Q: The target is a YCII-related domain-containing protein from Bacteria, and its sequence is: MFVVLIHYTKPLAEVDLHKPAHSAYLDQFYANKTMIVSGRRVDGRGGVLIANIASRAELDKLIASDPYKLNGVAEYEVIDFHPGKYAQEFGAFIHATPVINELRPDTPIPGGDVGTTSR
The binder is a nanobody of 113 residues, and its starting sequence is: DVQLVESGGGLVQPGGSLRLSCAASESIEDWMNLAWYRQGPGEQRELVAVIFFLGGTYYADSVKGRFTISRDNAKNMVYLLMSNLRPEDTAVYYCNRYGKGPWGQGTQVTVSS

Predicted complex (target, then binder):
């Protein structure tokens, strides 16, 4: 499970130009429990993401596609941890570790018909 | 190198419609984000719309409610349906992997009476 610290590298007014796109990007991952929670840091200098995704490599694909990353307004710090203790209701996130390519609702991935970037 | 080829631009009257197409030289099935940008005369290239790999969309305020982005992964195509076009929509339109990789030549859209 990952904690991602977002550090803004531009003034908040410039970061906020990209906030609607960043929010729309993140919304995709809540429905499938990949994104657990996200929010702006209280100090206003960045954000926090908590994600349950299969690997650091899959998380890096997510981060690389973030509108904040692509527009050069943020840097990212990743903490990989094992959830050792959790509230009972949080168990739904502990046992689900989706791979990004398996989250596509509009394109099934049949055997032998592969258009992946894994190569 | 991946190639993205824009088409479907042209001259149109105010209030008219166009559908832009973008053909990719390889499968887009695993591409996370696809976007349309535009660059008007003497202006910087600006983001118009994004489609994310799970089907979520984003639109710039200037085009919201008038433009529709879509993707067809089976055909390696990205589309921009433009409706109720205005003179300020006049630009060269580019598709891109949300700012990643090379830019194509674009397709000219001209909206004039």
């Amino acid at each position: 499970m990952f904690v991602v610290l977002i550090h803004y590298t531009k003034p908040l007014a410039e970061v906020d130009l990209h906030k609607p796109a960043h929010s729309a990007y993140l919304d995709q991952f809540y429905a499938n429990k990949t994104m657990i929670v996200s929010g702006r840091r209280v100090d206003g200098r960045g954000g926090v993401l908590i994600a349950n995704i299969a690997s650091r490599a899959e998380l890096d694909k997510l981060i690389a596609s973030d509108p904040y990353k692509l527009n050069g307004v943020a840097e990212y710090e990743v903490i990989d941890f094992h959830p050792g203790k959790y509230a009972q209701e949080f168990g739904a996130f502990i046992h689900a570790t989706p791979v990004i390519n398996e989250l596509r609702p509009d394109t099934p991935i049949p055997g032998g018909d592969v258009g992946t970037t894994s190569r | 190198d991946v190639q993205l080829v824009e088409s479907g631009g042209g001259l149109v009257q105010p209030g008219g419609s166009l559908r832009l197409s973008c053909a990719a030289s390889e499968s887009i099935e695993d591409w996370m984000n696809l976007a349309w940008y535009r660059q008007g005369p003497g202006e910087q290239r600006e983001l118009v719309a994004v489609i994310f790999f799970l089907g979520g969309t984003y639109y710039a305020d200037s085009v919201k409610g008038r433009f529709t982005i879509s993707r067809d992964n089976a055909k390696n195509m990205v589309y921009l349906l433009m409706s109720n076009l205005r003179p300020e929509d006049t630009a060269v339109y580019y598709c891109n992997r949300y700012g990643k990789g090379p830019w194509g030549q674009g397709t000219q859209v001209t909206v004039s009476s």
Everything said here about structure or binding is a computational prediction, with no experimental measurement behind it. Residues are numbered sequentially along each chain. The first variant carries D30P, in the binder's CDR1. Would D30P leave the binder binding the target any differently from the parent, here the starting design?

A: No, essentially no differently, by prediction, so the parent stays as it is. Asp30 only hovers near the target's Asn101 and Arg104, and Pro30 makes no steady contact either. The modelled pose shifts: the binder's Trp31 gains a backbone hydrogen bond to Ser65, and Phe53 trades Ile100 and Arg104 for Tyr25 and Ser65, while Met32 loses its packing on Ser65. Asp30 probably had little to lose, since its negative charge was not firmly engaged with Arg104.

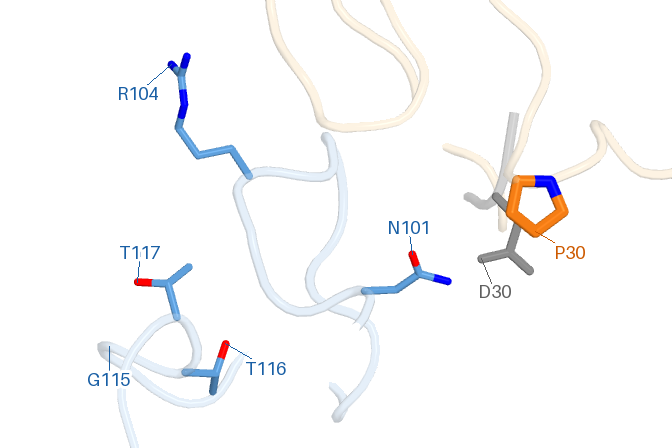
Close-up of D30P, with the old side chain in gray, the new one in orange and target residues Asn101, Arg104, Gly115, Thr116 and Thr117 in blue. These views use one predicted model apiece and draw its polar contacts as dashes; a bond that most other predictions lack is treated as absent in the text.

Q: Next is F52Y, in CDR2, made on that same parent. Would it help or hurt the interaction with the target?

A: Hurt, according to the predictions, and the parent is kept. Phe52 packs against the target's Ala24, Tyr25 and Gln28. With Tyr52 the model no longer settles on a trustworthy placement, so there are no new contacts to compare. Tyrosine keeps the aromatic ring but adds a hydroxyl, and that polar group may be unwelcome in a largely nonpolar contact.

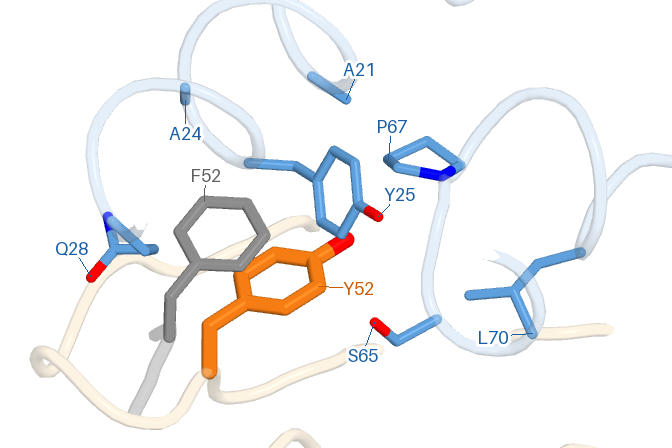
Close-up of F52Y beside target residues Ala21, Ala24, Tyr25, Gln28, Ser65, Pro67 and Leu70.

Q: The following variant is a double, N33K/F52L, touching CDR1 and CDR2. Is binding to the target preserved?

A: No, it's predicted to be reduced, so the parent is unchanged. In the parent, the side chain of Asn33 hydrogen-bonds to the backbone of Ser65, and Phe52 packs on Ala24, Tyr25 and Gln28. The model gives no dependable pose for the double variant. Leucine is nonpolar but lacks the flat aromatic ring, and lysine brings a longer, charged chain; either could be at fault, and this pair cannot say which.

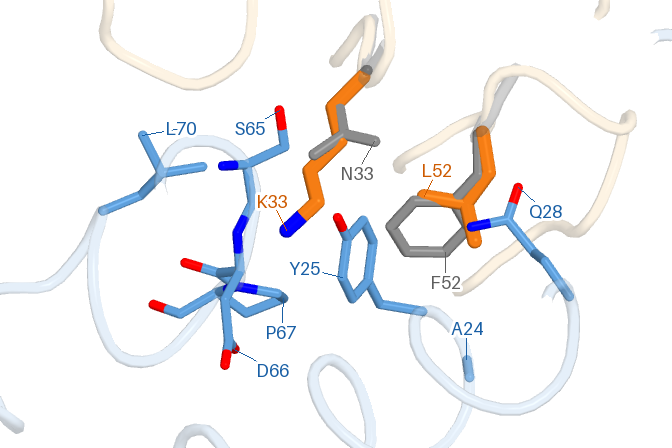
Close-up of N33K/F52L, laid onto the parent's pose, with target residues Ala24, Tyr25, Gln28, Ser65, Asp66, Pro67 and Leu70.

Q: Position 33 again, now alone: N33P. Does it hurt or help the binder's binding to the target?

A: Helps, and by a large predicted margin; N33P is carried forward and this variant becomes the parent. The side-chain hydrogen bond from Asn33 to the backbone of Ser65 disappears, and Pro33 packs on Ser65 and Leu70 instead. The pose shifts too: Trp31 now packs on Lys61 and Leu62, while Met32 exchanges Ser65 for Leu70. A likely reason is that proline's nonpolar ring suits Leu70 better than a polar amide does.

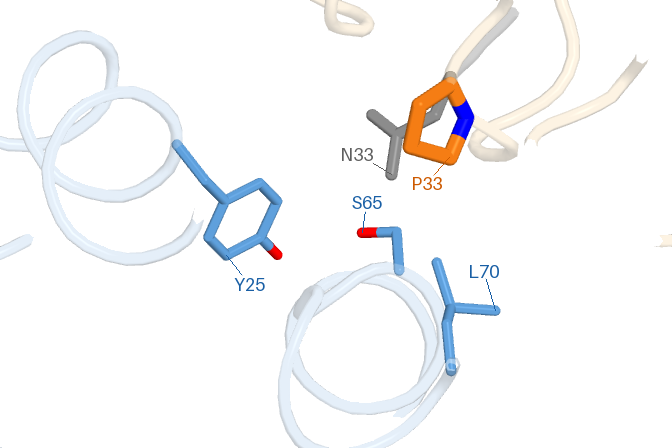
Close-up of N33P beside target residues Tyr25, Ser65 and Leu70.

Q: With Pro33 now in the parent, the next variant is P33V. How does that substitution change affinity for the target?

A: It probably lowers it, and the predicted loss is large, so Pro33 stays. Val33 still packs on Leu70 but no longer on Ser65. In the shifted pose Trp31 gives up Lys61 and Leu62, and Met32 moves back from Leu70 to Ser65. Valine is nonpolar as well, so greasiness alone cannot explain what proline does here; proline's rigid backbone may help hold CDR1 in a useful shape.

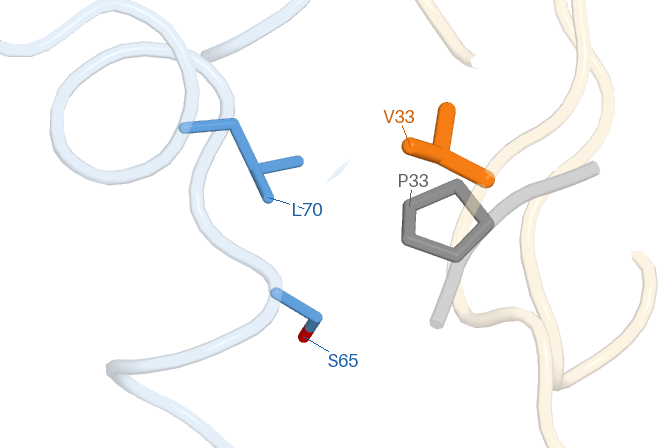
Close-up of P33V beside target residues Ser65 and Leu70.

Q: Two CDR2 substitutions come next, L54M/Y58H. Could they weaken the interaction with the target?

A: Yes, they likely weaken it, and the parent is retained. Yet the modelled contacts change little. Met54 keeps the backbone hydrogen bond to Gln28 and the packing on Gln28 and Phe29, losing only Ile100. His58 packs on Pro20 and Ala21 just as Tyr58 does. Elsewhere, Phe53 loses its packing on Arg104. These small losses don't clearly account for the result, and the pair leaves the responsible substitution unidentified.

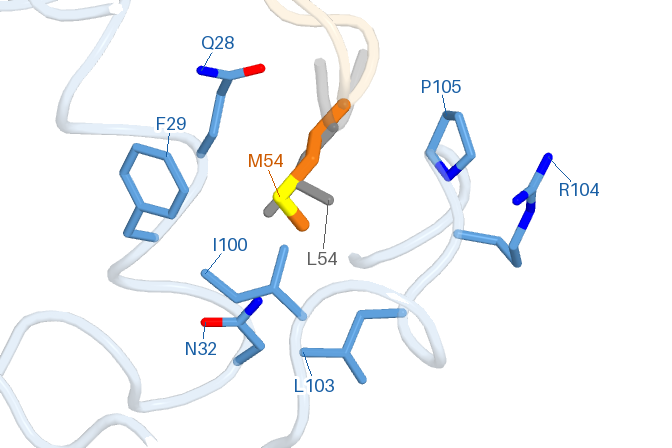
Close-up of L54M from the L54M/Y58H variant, with target residues Gln28, Phe29, Asn32, Ile100, Leu103, Arg104 and Pro105.

Q: Y58H returns with a different partner in F53V/Y58H. Would this variant bind the target any differently from the parent?

A: Yes, more strongly, by prediction. Both substitutions are carried forward, and this variant is the new parent. Phe53 packs on Ile100 and Arg104; the smaller Val53 packs on Phe29 instead. His58 again keeps Pro20 and Ala21. Around them, Trp31 gains a backbone hydrogen bond to Ser65, and Gly55 and Gly56 each gain one from their backbones to Gln28. Against that, Met32 loses Leu70 and Pro33 loses Ser65. Less bulk at position 53 may let CDR2 sit more favorably, but the pair does not separate the two contributions.

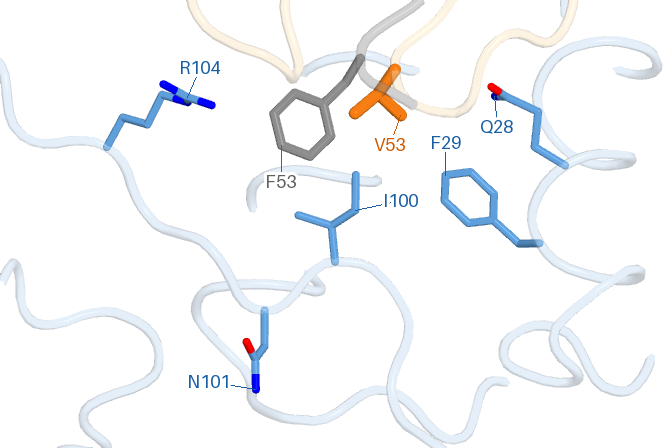
Close-up of F53V from the F53V/Y58H variant, with target residues Gln28, Phe29, Ile100, Asn101 and Arg104.

Q: Now two substitutions seen earlier in other company are combined on the new parent: D30P/L54M. Would they help or hurt the interaction with the target?

A: Help, the predictions say, and both are carried forward into a new parent. Asp30 had no steady contact, whereas Pro30 packs on Glu102. Met54 keeps everything Leu54 had with Gln28 and Phe29 and adds Ile100. The pose shifts, so that Pro33 regains Ser65, Ile51 packs on Leu103, and Val53 forms a backbone-to-backbone hydrogen bond with Leu103. The cost is at Lys100, which loses both its packing on Leu70 and its side-chain hydrogen bond to that residue's backbone. Removing a negative charge that would sit near Glu102 is one plausible benefit, though the share owed to each substitution is unknown.

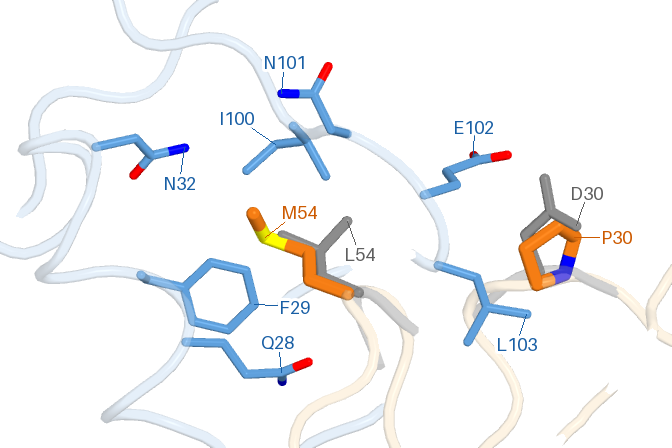
Close-up of D30P/L54M, with the old binder laid onto the new pose and target residues Gln28, Phe29, Asn32, Ile100, Asn101, Glu102 and Leu103.

Q: Y59F/Y98V changes one tyrosine in CDR2 and one in CDR3. Is binding to the target preserved in this variant?

A: No, it's predicted to be much reduced, and the parent stands. Tyr59 makes no steady contact with the target, but Tyr98 packs on Pro67 and Leu70 and hydrogen-bonds to Asn71. No reliable pose emerges for the variant. Valine has neither an aromatic ring nor a hydroxyl, so it could not replace those Tyr98 contacts. That makes Y98V the natural suspect, without proving it.

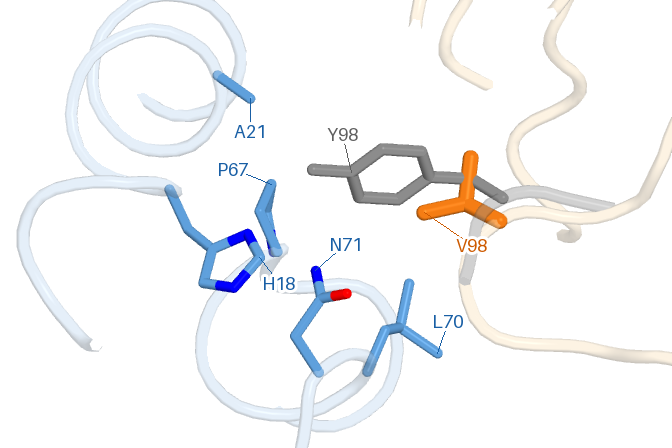
Close-up of Y98V from the Y59F/Y98V variant, laid onto the parent's pose, with target residues His18, Ala21, Pro67, Leu70 and Asn71.

Q: Right beside Tyr98 in CDR3 is Gly99. Does G99L hurt or help the binder's binding to the target?

A: Hurts, with a large predicted drop, so Gly99 remains in the parent. Gly99 comes only loosely near Leu70 and Asn71, and the Leu99 variant has no pose the model can stand behind. Glycine has no side chain, so a likely problem is finding room for leucine's bulk at this spot.

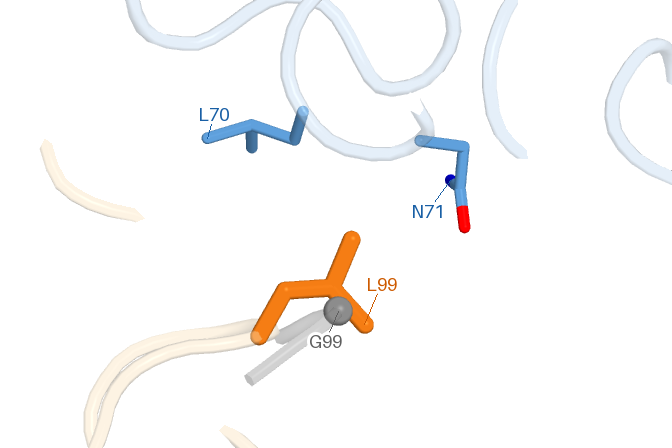
Close-up of G99L beside target residues Leu70 and Asn71.

Q: Tyr59 comes up once more, this time by itself, as Y59D. How does that change affinity for the target?

A: It probably leaves it unchanged, and the parent is kept. Neither Tyr59 nor Asp59 holds a steady contact with the target, although the modelled pose shifts somewhat. Swapping an aromatic side chain for a charged one is a drastic change, so its small predicted effect suggests that this position matters little to the interface.

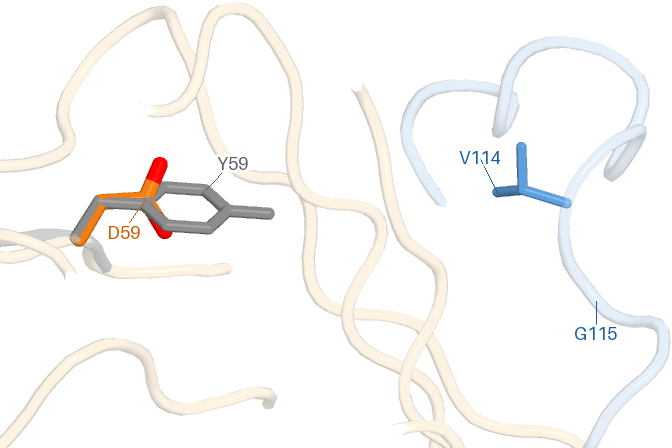
Close-up of Y59D beside target residues Val114 and Gly115.

Q: E29D/G99T pairs a CDR1 substitution with another at the CDR3 glycine. Could it weaken the interaction with the target?

A: Unlikely; it should stay similar, so the parent does not change. Residue 29 has no steady contact with the target as either Glu or Asp, and both carry a negative charge. Thr99 packs on Leu70, where Gly99 was merely nearby, but Pro33 loses its packing on Ser65. That gain and loss may roughly cancel. Threonine is smaller than leucine, which may be why it is tolerated here.

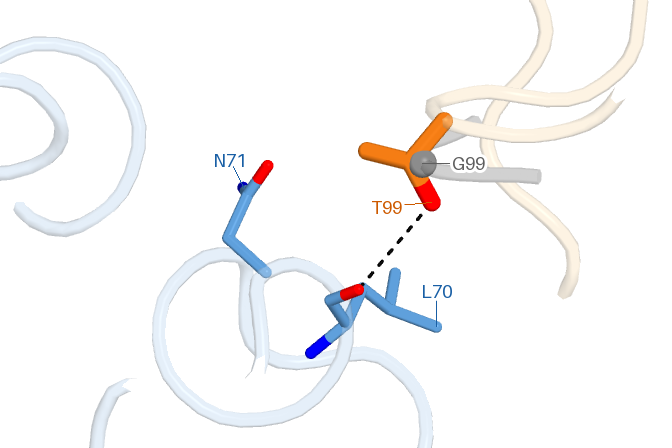
Close-up of G99T from the E29D/G99T variant, with target residues Leu70 and Asn71.

Q: G99T appears again, now with a different CDR1 partner, in L34M/G99T. Would this leave the binder binding the target any differently from the parent?

A: No, essentially no differently, as far as the predictions show, and the parent is retained. Leu34 and Met34 are alike in making no steady contact with the target, and both are nonpolar. Thr99 again packs on Leu70, this time with no listed loss elsewhere. One extra small contact at this edge apparently adds little.

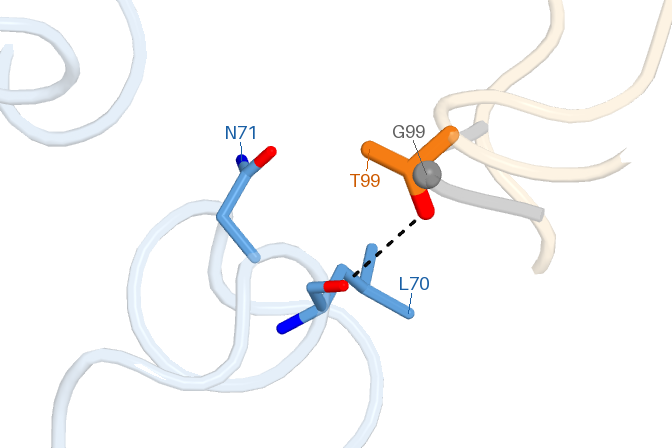
Close-up of G99T from the L34M/G99T variant, with target residues Leu70 and Asn71.

Q: P33M/F52I revisits two positions at once. Would it help or hurt the interaction with the target?

A: Hurt, and by a large predicted margin; the parent keeps Pro33 and Phe52. Pro33 packs on Ser65 and Leu70, and in this parent Phe52 reaches Ala21, Ala24, Tyr25, Gln28 and Pro67. The variant's pose is too uncertain to read contacts from. Methionine is flexible where proline is rigid, and isoleucine is nonpolar but not aromatic, so both changes are plausible causes and neither is isolated.

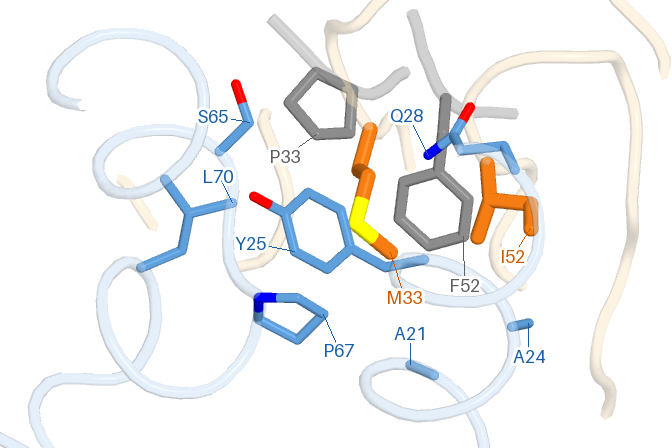
Close-up of P33M/F52I, with target residues Ala21, Ala24, Tyr25, Gln28, Ser65, Pro67 and Leu70.

Q: F52I is then paired with another CDR2 substitution, in F52I/G56N. Is binding to the target preserved?

A: No, it's reduced, again heavily by prediction, and the parent is unchanged. Phe52 has the broad packing just described, and the backbone of Gly56 hydrogen-bonds to Gln28. The model offers no convincing pose with Ile52 and Asn56. Losing the aromatic ring is a likely contributor, but asparagine's added side chain may also disturb the loop.

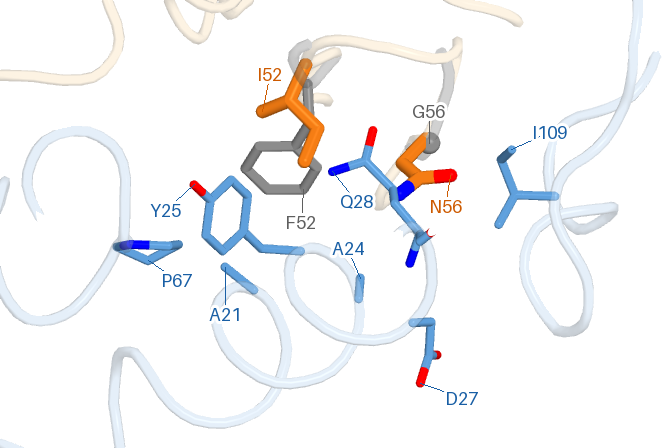
Close-up of F52I/G56N, laid onto the parent's pose, with target residues Ala21, Ala24, Tyr25, Asp27, Gln28, Pro67 and Ile109.

Q: Back in CDR1, P30K/W31Y changes two neighbors. Does it hurt or help the binder's binding to the target?

A: Hurts, with a large predicted loss, so neither substitution is adopted. Pro30 packs on Glu102. Trp31 packs on Phe29, Lys61, Leu62 and Ile100, and its backbone hydrogen-bonds to Ser65. No dependable pose is found for the variant. Lys30 could in principle attract the negative Glu102, but that was not enough to rescue the pair; tyrosine's smaller ring probably covers less of the surface Trp31 occupies.

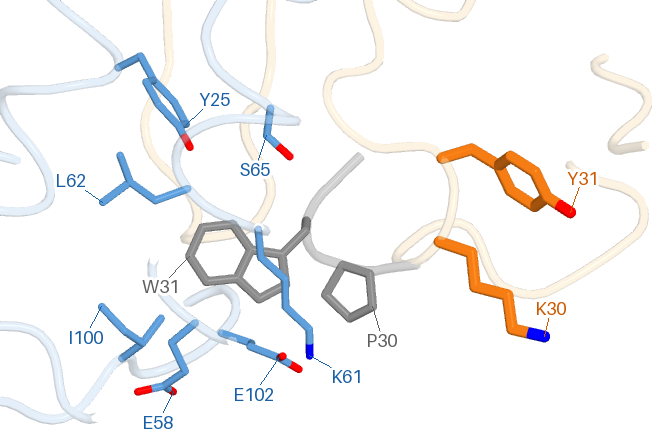
Close-up of P30K/W31Y, laid onto the parent's pose, with target residues Tyr25, Glu58, Lys61, Leu62, Ser65, Ile100 and Glu102.

Q: Which design is the overall best, then?

A: It is the parent formed by D30P/L54M, which also carries N33P, F53V and Y58H. It is predicted to bind far more strongly than the starting design, with a confidently modelled interface. Its sequence is: DVQLVESGGGLVQPGGSLRLSCAASESIEPWMPLAWYRQGPGEQRELVAVIFVMGGTHYADSVKGRFTISRDNAKNMVYLLMSNLRPEDTAVYYCNRYGKGPWGQGTQVTVSS

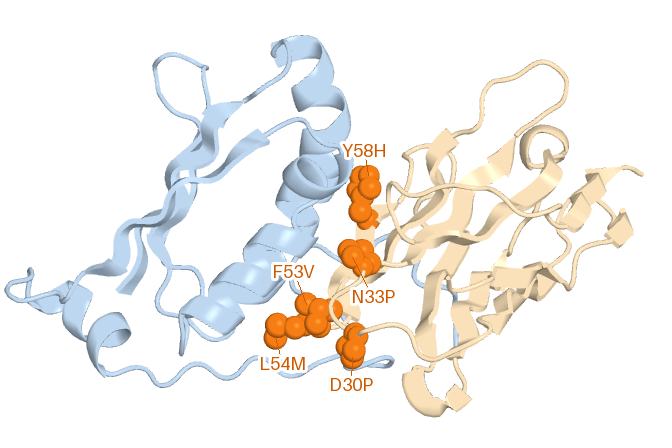
The whole final complex, with the target in pale blue, the binder in pale orange and the side chains that differ from the start as orange spheres.

Q: What does this target want from a binder?

A: The predictions favor a mostly nonpolar surface from CDR1 and CDR2, with an aromatic anchor from CDR3. At position 52 they favor phenylalanine, set among Ala21, Ala24, Tyr25, Gln28 and Pro67. Tyrosine alone is predicted to be worse, and leucine and isoleucine fare badly too, though only in pairs.

At position 33 they favor proline against Ser65 and Leu70. Asparagine and valine are clearly weaker in single swaps; lysine and methionine also appear in losing variants, but with partners. Trp31 is best kept for its broad packing, and Tyr98 for its ring and its hydrogen bond to Asn71, although each was tested only alongside another substitution.

Around these anchors, valine at 53, methionine at 54 and proline at 30 belong to the best design, but their separate contributions are unsettled. D30P alone did nothing for the starting design, and L54M sat in a losing pair before it sat in a winning one, so context matters. Histidine at 58 keeps the same contacts as tyrosine, with Pro20 and Ala21, and has no proven benefit of its own. Gly55 and Gly56 offer backbone hydrogen bonds to Gln28, a reason for caution about adding side chains there.

What to avoid is bulk at position 99, where leucine is costly and threonine merely neutral, and a negative charge facing Glu102, though that last point is an inference. Position 59 appears free to vary, since even aspartate is tolerated, so effort is better spent elsewhere.